# Tuning a minibinder against a bacterial NUDIX hydrolase

The target is a bacterial NUDIX hydrolase: MKTIDIVGENYCGNWDKTRTACRGIVIDGDRILLSYAAKTNQWMIPGGGLESNESDEECCIREIAEETGIVVETSQCLLEIDEYYGDWKWVNRYFNCKAIGTTEIKQTEREIQVGMEPRWLEISEIKNIFSQYDSYKGIHEMRSGMYLREYTALSELINSNK

The starting minibinder: SEEKKEKRKKLYEKLIKVAKKIAEKHDFKKMDIDDLIEELKKHNADEDLKQAFYDFFLFTKSGNDEVFDEYAALESSDAKKYIEEFKKIYNSK

Modelled complex:
């Protein structure tokens, strides 16, 4: 497993708050599963926050099912991206996943608000979308940071999935 | 970089102006994202303004600085002044 650090402009140099998210790389042929916030036109690799009393793998499976309705099995953690913002360290763990079925989507209020929906895209297409992260800096700070992370993840994982 | 800083300043200044106009007729705390989308259409917001507004609105609506995957970058030093002013407008009703 590889670890990459992304340090935000507002990082104060120390952290005493941390959170872990587990995210799934779900590939079928040339396509990868994404979560898409249709009302705000925002793409992301599906995943979410680790809860108490679950493993990283259980978190990844649960979040993907809740967000996309796709049931997966996980095989290995491929990558960790640690994001440093303010006094926070945000741990993002990316798992190799295989789609094995479907289930009911269980969206949070926020996901409903933004029109979150699953999408399968060609890997090259979504990588191109995420590569534009710098164009959002100073305009859409959240998108800039998120797309940098997701572009970093996909750039590292191309070799793992070729 | 100086060109990007000036573009960002103009964008955020426009965001604040539009937010004040929306707040004259609406309570942001009672709006969802669909309401904001419709209001931004009425103000002829371009795509850059819409996306910046979505960031500021969703960050402020969450009310929880500990929450977020989506919001971690909003507290850049360049944006902080404007997000604080937006919060005042958001809560003005």
């Amino acid at each position: 497993m590889k670890t990459i650090d992304i340090v935000g402009e507002n990082y104060c140099g120390n952290w005493d708050k941390t959170r872990t998210a587990c995210r799934g790389i779900v590939i079928d042929g040339d396509r990868i599963l994404l979560s898409y916030a249709a009302k705000t036109n925002q793409w992301m690799i599906p995943g979410g926050g680790l809860e108490s009393n679950e493993s990283d793998e259980e978190c990844c499976i649960r979040e993907i099912a809740e967000e996309t309705g796709i049931v997966v099995e996980t095989s290995q953690c491929l990558l960790e991206i640690d994001e440093y913002y303010g006094d926070w360290k945000w741990v993002n763990r990316y798992f190799n996943c295989k789609a094995i079925g479907t289930t009911e989507i269980k969206q949070t209020e926020r996901e409903i608000q933004v029109g979150m929906e699953p999408r399968w895209l060609e890997i090259s297409e979504i990588k191109n979308i995420f590569s534009q992260y710098d164009s959002y800096k100073g305009i859409h700070e959240m998108r800039s940071g998120m797309y940098l992370r997701e572009y970093t993840a996909l750039s590292e994982l191309i070799n793992s999935n070729k | 970089s100086e060109e990007k800083k000036e573009k960002r300043k103009k964008l955020y200044e426009k965001l604040i102006k539009v937010a004040k106009k929306i707040a004259e007729k609406h309570d942001f705390k009672k709006m969802d994202i669909d309401d904001l989308i419709e209001e931004l259409k009425k103000h002829n917001a371009d795509e850059d303004l819409k996306q910046a507004f979505y960031d500021f609105f969703l960050f402020t609506k969450s009310g929880n600085d500990e929450v977020f995957d989506e919001y971690a970058a909003l507290e850049s030093s360049d944006a902080k002044k404007y997000i604080e002013e937006f919060k005042k407008i958001y809560n003005s009703k």

All the structures and outcomes described here are computed predictions, and none is a laboratory measurement.

## Round 1: E47L

Problem: What happens when E47L replaces an acid with leucine in the binder's third helix?

Solution: The mutation is expected to make no real difference, so the parent sequence stays. The glutamate only grazes target H140, and leucine finds no lasting partner. Elsewhere, binder K4 loses its salt bridge to target D134, at no apparent cost.

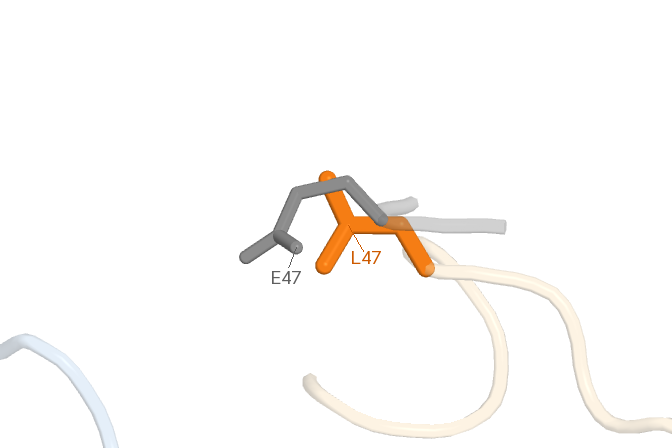
E47L, with the old side chain in gray and the new in orange; target residues, blue in close-ups, are too distant to appear here. Each close-up shows one of several predicted models, with close polar atoms joined by dashes; some don't hold up in repeat predictions, and the text doesn't count them.

## Round 2: Q51I

Problem: How does the binder fare when Q51I trades a polar amide in helix 3 for a branched hydrocarbon?

Solution: This is expected to help a great deal, and Q51I enters the parent sequence. Q51 makes hydrogen bonds with target H140 and R143, whereas isoleucine simply nestles against both. The binder shifts, and its K4 and R8 gain hydrogen bonds to the backbones of target K137 and G138, respectively, though some other contacts disappear. The histidine ring and the arginine's carbon chain may prefer a nonpolar neighbor, and the new pose may also contribute.

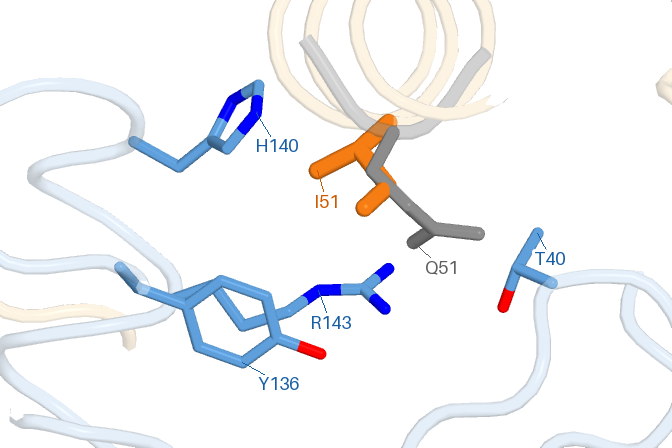
Q51I with target T40, Y136, H140 and R143.

## Round 3: Y71Q+A73W

Problem: Y71Q+A73W removes one aromatic side chain from binder helix 4 and adds another. What is the net effect?

Solution: The predicted result is a draw, and neither mutation is kept. Glutamine gives up the tyrosine's contact with target M142. In a shifted pose, tryptophan retains the alanine's contact with target Y85 and also reaches M142, G145 and M146. Gain and loss may cancel, but the pair cannot show that.

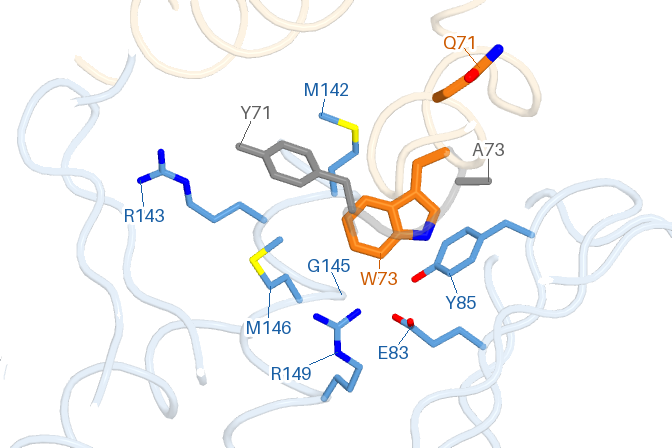
Y71Q+A73W with target residues including Y85, M142, G145 and M146.

## Round 4: K7R

Problem: Does K7R, an exchange of positive side chains in binder helix 1, matter?

Solution: It is expected neither to help nor to hurt, and K7 remains. Both residues lean on target I139, which probably needs only the carbon chain that either supplies.

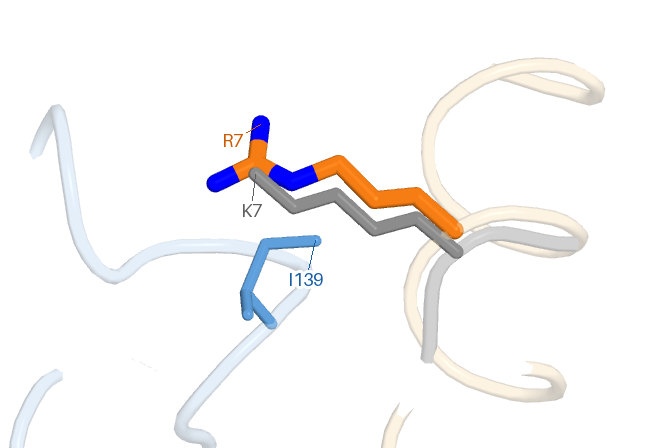
K7R beside target I139.

## Round 5: I37F+D55E

Problem: What comes of I37F+D55E, which puts a ring in binder helix 2 and a longer acid in helix 3?

Solution: Little change is expected, so the parent sequence stands. Phenylalanine rests against target K39, which isoleucine only brushes. Meanwhile, glutamate loses the aspartate's contact with target M142 and scarcely reaches R143. Binder Y54 gains hydrogen bonds to target T40 and R143, but binder I51 loses its hold on that arginine.

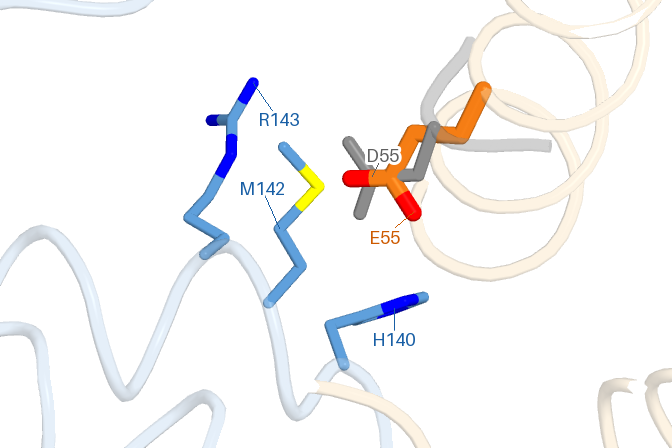
D55E with target H140, M142 and R143.

## Round 6: L74Y+E75F

Problem: L74Y+E75F places aromatic rings at the end of binder helix 4 and in the following loop. How does the design respond?

Solution: The pair is expected to help, and both mutations are carried forward. Leucine touches only target M142, while tyrosine also meets Y85, W90, G145 and M146 and forms a hydrogen bond with R149. At binder position 75, a glutamate skimming target N10 and E141 gives way to a phenylalanine that lies against E141 and M142, its backbone hydrogen-bonded to N10.

Rings plausibly suit this patch of aromatics and methionines, and removing an acid near target E141 may ease repulsion. Neither mutation can claim the credit alone.

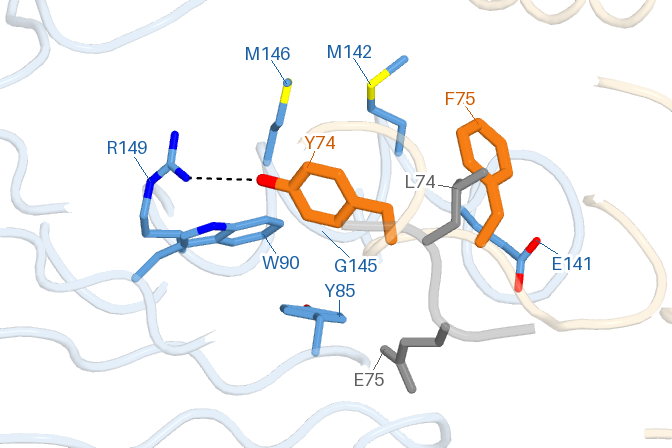
L74Y+E75F among target Y85, W90, E141, M142, G145, M146 and R149.

## Round 7: K17E+F75Y

Problem: What if K17E+F75Y reverses a charge in binder helix 1 and adds a hydroxyl to the loop's ring?

Solution: The prediction is essentially unchanged, and both mutations are dropped. Binder position 17 has no stable link to the target with either charge. Tyrosine repeats the phenylalanine's contacts with target N10, E141 and M142, suggesting that the hydroxyl adds little.

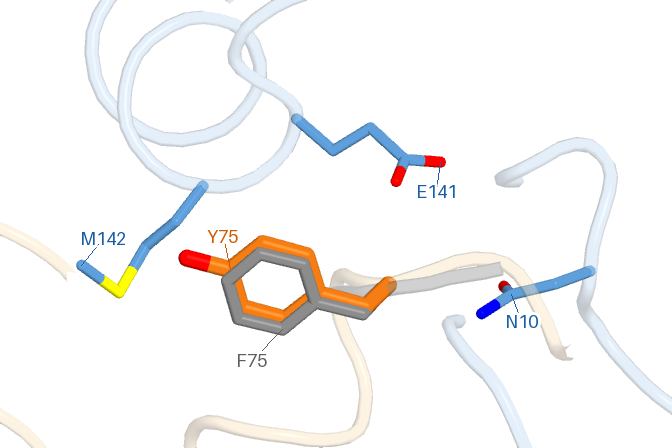
F75Y with target N10, E141 and M142.

## Round 8: I33L

Problem: I33L moves a side-chain branch in binder helix 2. Is the interface sensitive to that shape?

Solution: The swap is expected to be neutral, and I33 stays. Isoleucine sits against target K39 and T40, with a backbone hydrogen bond to Q113. Leucine loses that bond and instead touches target K39, Q113 and V114. Either hydrophobic shape seems to serve.

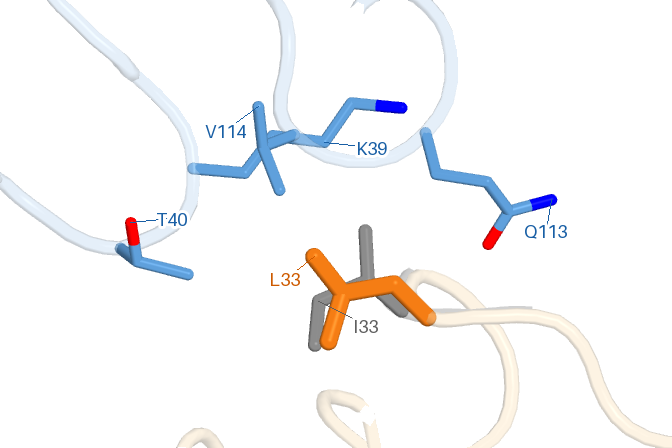
I33L with target K39, T40, Q113 and V114.

## Round 9: A79S

Problem: What does A79S do by adding a hydroxyl to binder helix 5?

Solution: No appreciable effect is expected, so the parent sequence keeps alanine. Serine turns a glancing contact with target E141 into a hydrogen bond. That bond may merely replace those both groups would make with water.

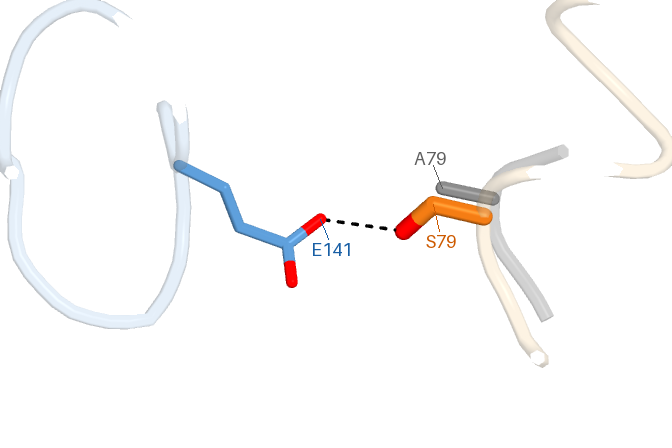
A79S beside target E141.

## Round 10: F59M

Problem: How does F59M, a flexible chain in place of a rigid ring in binder helix 3, affect the design?

Solution: Methionine is expected to help, and it joins the parent sequence. Neither residue holds a steady contact with the target, so direct contacts do not explain the gain. Elsewhere, binder E70 acquires a hydrogen bond to target W90. Perhaps methionine lets the binder's helices settle differently.

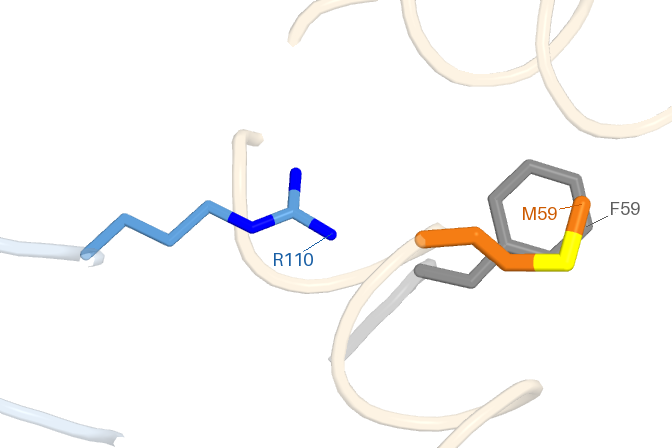
F59M with target R110.

## Round 11: D55Y

Problem: D55Y exchanges a short acid in binder helix 3 for a large aromatic. What follows?

Solution: The variant is predicted to be on a par with the parent sequence and is set aside. Aspartate contacts target M142. Tyrosine keeps that contact and adds packing and hydrogen bonds with target Q42 and R143. The contacts leave it unclear why this brings no benefit.

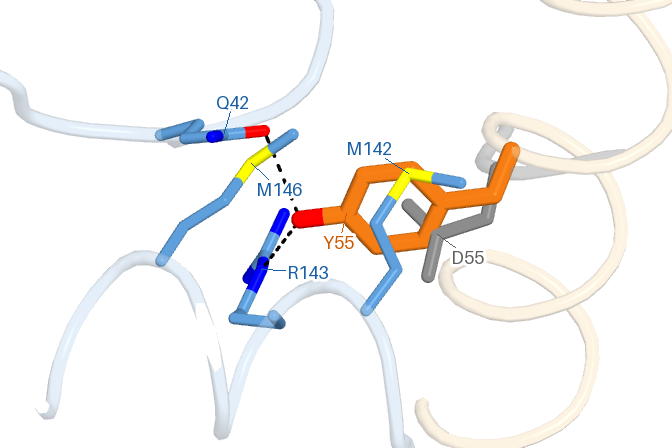
D55Y with target Q42, M142, R143 and M146.

## Round 12: K4R

Problem: What is the effect of K4R, near the start of binder helix 1?

Solution: It is expected to leave things much as they are, and K4 is retained. Both side chains bond to the backbone of target K137 and touch I139. Arginine adds a hydrogen bond to the backbone of target D134 but loses contact with G138, while binder Y71 loses its bond to target R110. The trade looks even.

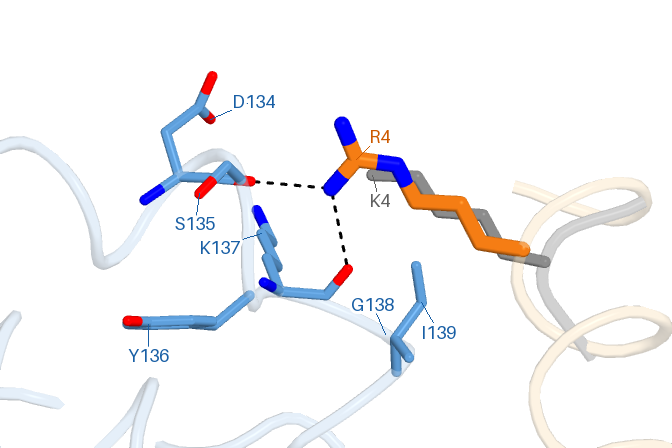
K4R alongside target residues D134 through I139.

## Round 13: D69V+A73W

Problem: How does binder helix 4 take the extra hydrophobic bulk of D69V+A73W?

Solution: This combination is expected to hurt, and the parent sequence is kept. Valine presses against target W88 and W90, where aspartate hardly reaches W88. Tryptophan has the same target partners that alanine now has: N10, Y85, W88 and W90.

Despite some gains elsewhere, binder E70 loses its salt bridge to target R19, its packing against W88 and its hydrogen bond to W90. The added bulk may displace this glutamate, though either mutation could be responsible.

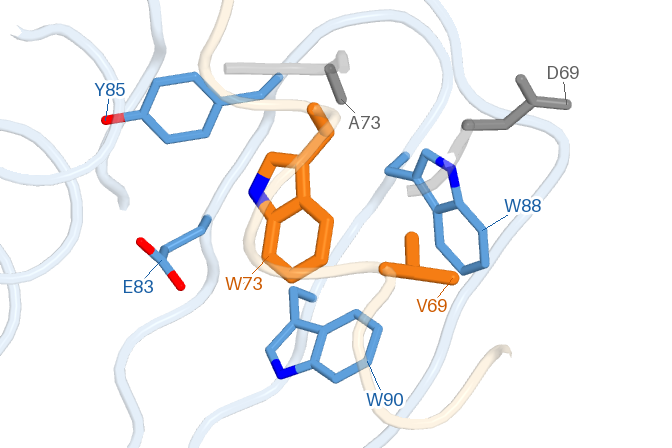
D69V+A73W with target E83, Y85, W88 and W90.

## Round 14: Y12M

Problem: What happens when Y12M takes a ring out of binder helix 1?

Solution: The design is expected to do about as well as before, and Y12 stays. Tyrosine is by now only at the fringe of target I139 and E141, and methionine makes no persistent contact. Binder R8 loses its hydrogen bond to target G138, while the backbone of binder L58 gains one to target R110.

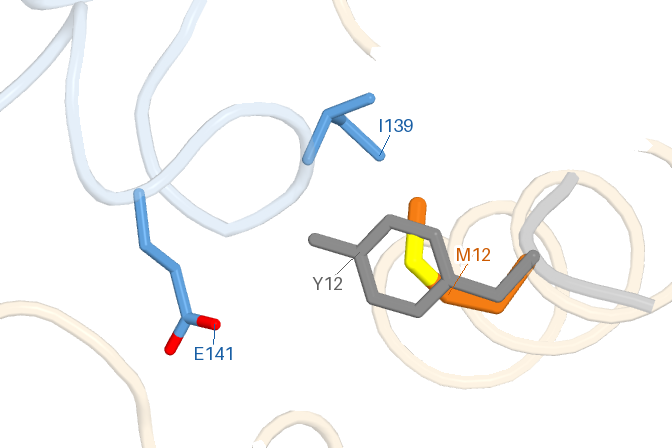
Y12M with target I139 and E141.

## Round 15: K7Y

Problem: K7Y replaces a charge in binder helix 1 with an aromatic ring. Does that change the outlook?

Solution: Neither help nor harm is expected, so lysine is kept. Tyrosine rests on target I139, just as lysine and arginine do, although binder K4 and R8 lose some packing. Position 7 appears to accept various long side chains, charged or not.

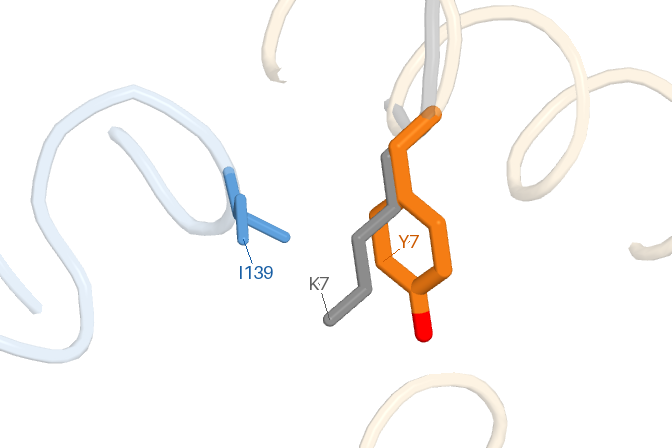
K7Y beside target I139.

## Round 16: K42E+E70K

Problem: What do the charge reversals of K42E+E70K, in binder helices 2 and 4, bring about?

Solution: Together they are expected to have little effect, and neither is adopted. Binder position 42 has no regular target partner either way. K70 still lies against target W88 and W90 but lacks the glutamate's salt bridge to R19 and hydrogen bond to W90. Binder D69 may compensate through a new salt bridge to target K17 and a hydrogen bond to W88, although it also approaches the like-charged target D87.

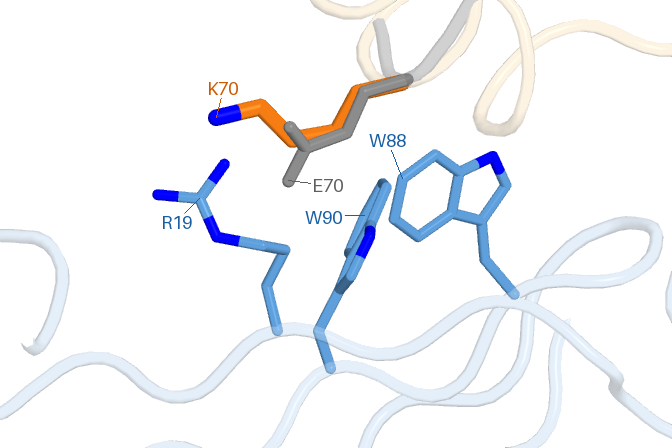
E70K with target R19, W88 and W90.

## Round 17: I33S+A73W

Problem: I33S+A73W shrinks a side chain in binder helix 2 and enlarges one in helix 4. Where does that leave the design?

Solution: The mutations are expected to hurt, and both are discarded. Serine adds a hydrogen bond to the backbone of target Q113 but forfeits the isoleucine's packing against K39, T40 and Q113. Tryptophan again finds no new partners, and target W90 loses both its hydrogen bond with binder E70 and its contact with binder Y74.

Lost packing and crowding are both plausible causes. A73W appears in a neutral pair before Y74 arrives and in unfavorable pairs afterward, but it is never tested alone.

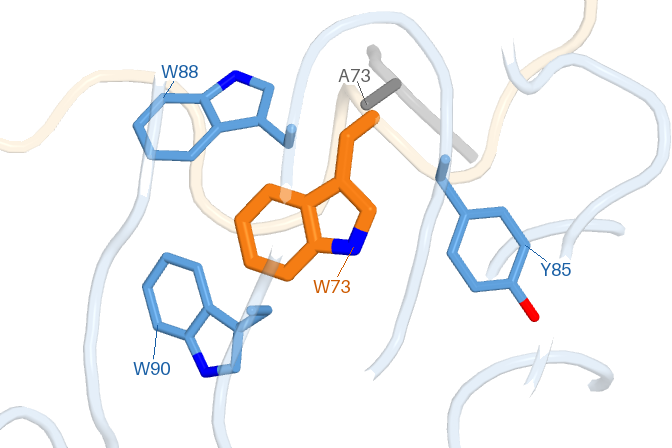
A73W with target Y85, W88 and W90.

## Round 18: R8K

Problem: How does R8K, which keeps the positive charge at this site in binder helix 1, compare?

Solution: The expected outcome is a tie, and R8 remains. Lysine preserves the salt bridge to target E141 and the contact with I139, but loses the hydrogen bond to the backbone of G138. As in round 14, that bond seems dispensable.

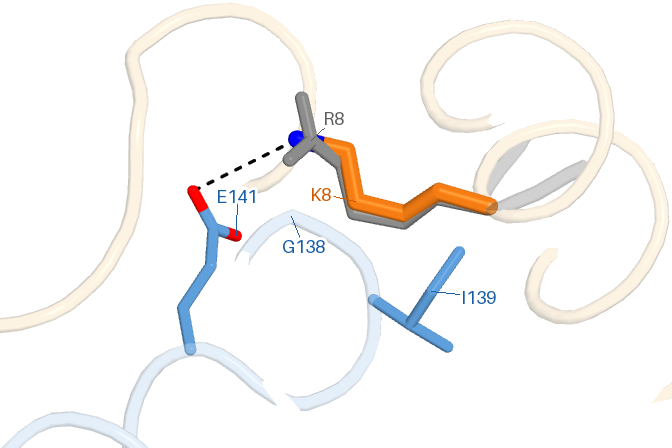
R8K with target G138, I139 and E141.

## The best design

The best design carries Q51I+F59M+L74Y+E75F. It is predicted to be far better than the start, and its interface is modelled with confidence.

Its sequence: SEEKKEKRKKLYEKLIKVAKKIAEKHDFKKMDIDDLIEELKKHNADEDLKIAFYDFFLMTKSGNDEVFDEYAAYFSSDAKKYIEEFKKIYNSK

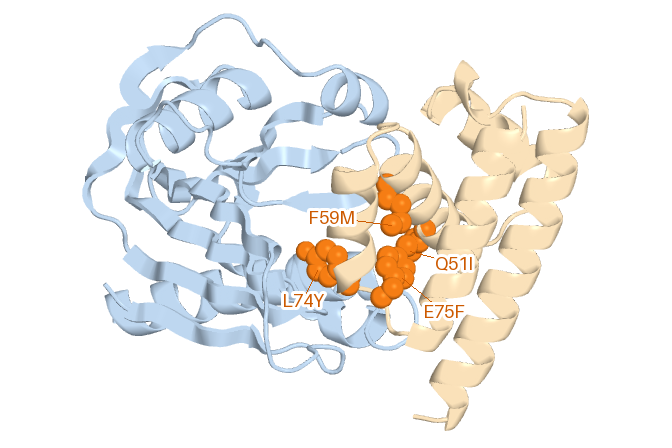
The final complex, with the target in pale blue, the binder in pale orange and the side chains changed by Q51I+F59M+L74Y+E75F as orange spheres.

## What this target wants from a binder

The predictions favor a branched nonpolar residue at binder position 51, against target H140 and R143. They also favor an aromatic pair at binder positions 74 and 75: tyrosine in the patch around target Y85, W90, M142 and M146, followed by phenylalanine or tyrosine. Methionine is preferred to phenylalanine at binder position 59, apparently for indirect reasons.

Around these sites, the predictions allow more choice. Binder position 33 takes isoleucine or leucine beside target K39 and Q113. Binder positions 4 and 8 take lysine or arginine along the target stretch from K137 to E141, and binder position 7 accepts tyrosine too. Binder E70 links target R19, W88 and W90, though lysine is tolerated there alongside K42E.

The combinations to avoid are A73W with D69V or I33S, both of which disturb contacts around target W90, so alanine is the safer choice at binder position 73. Extra hydrogen bonds, like those from A79S and D55Y, bring no predicted gain by themselves.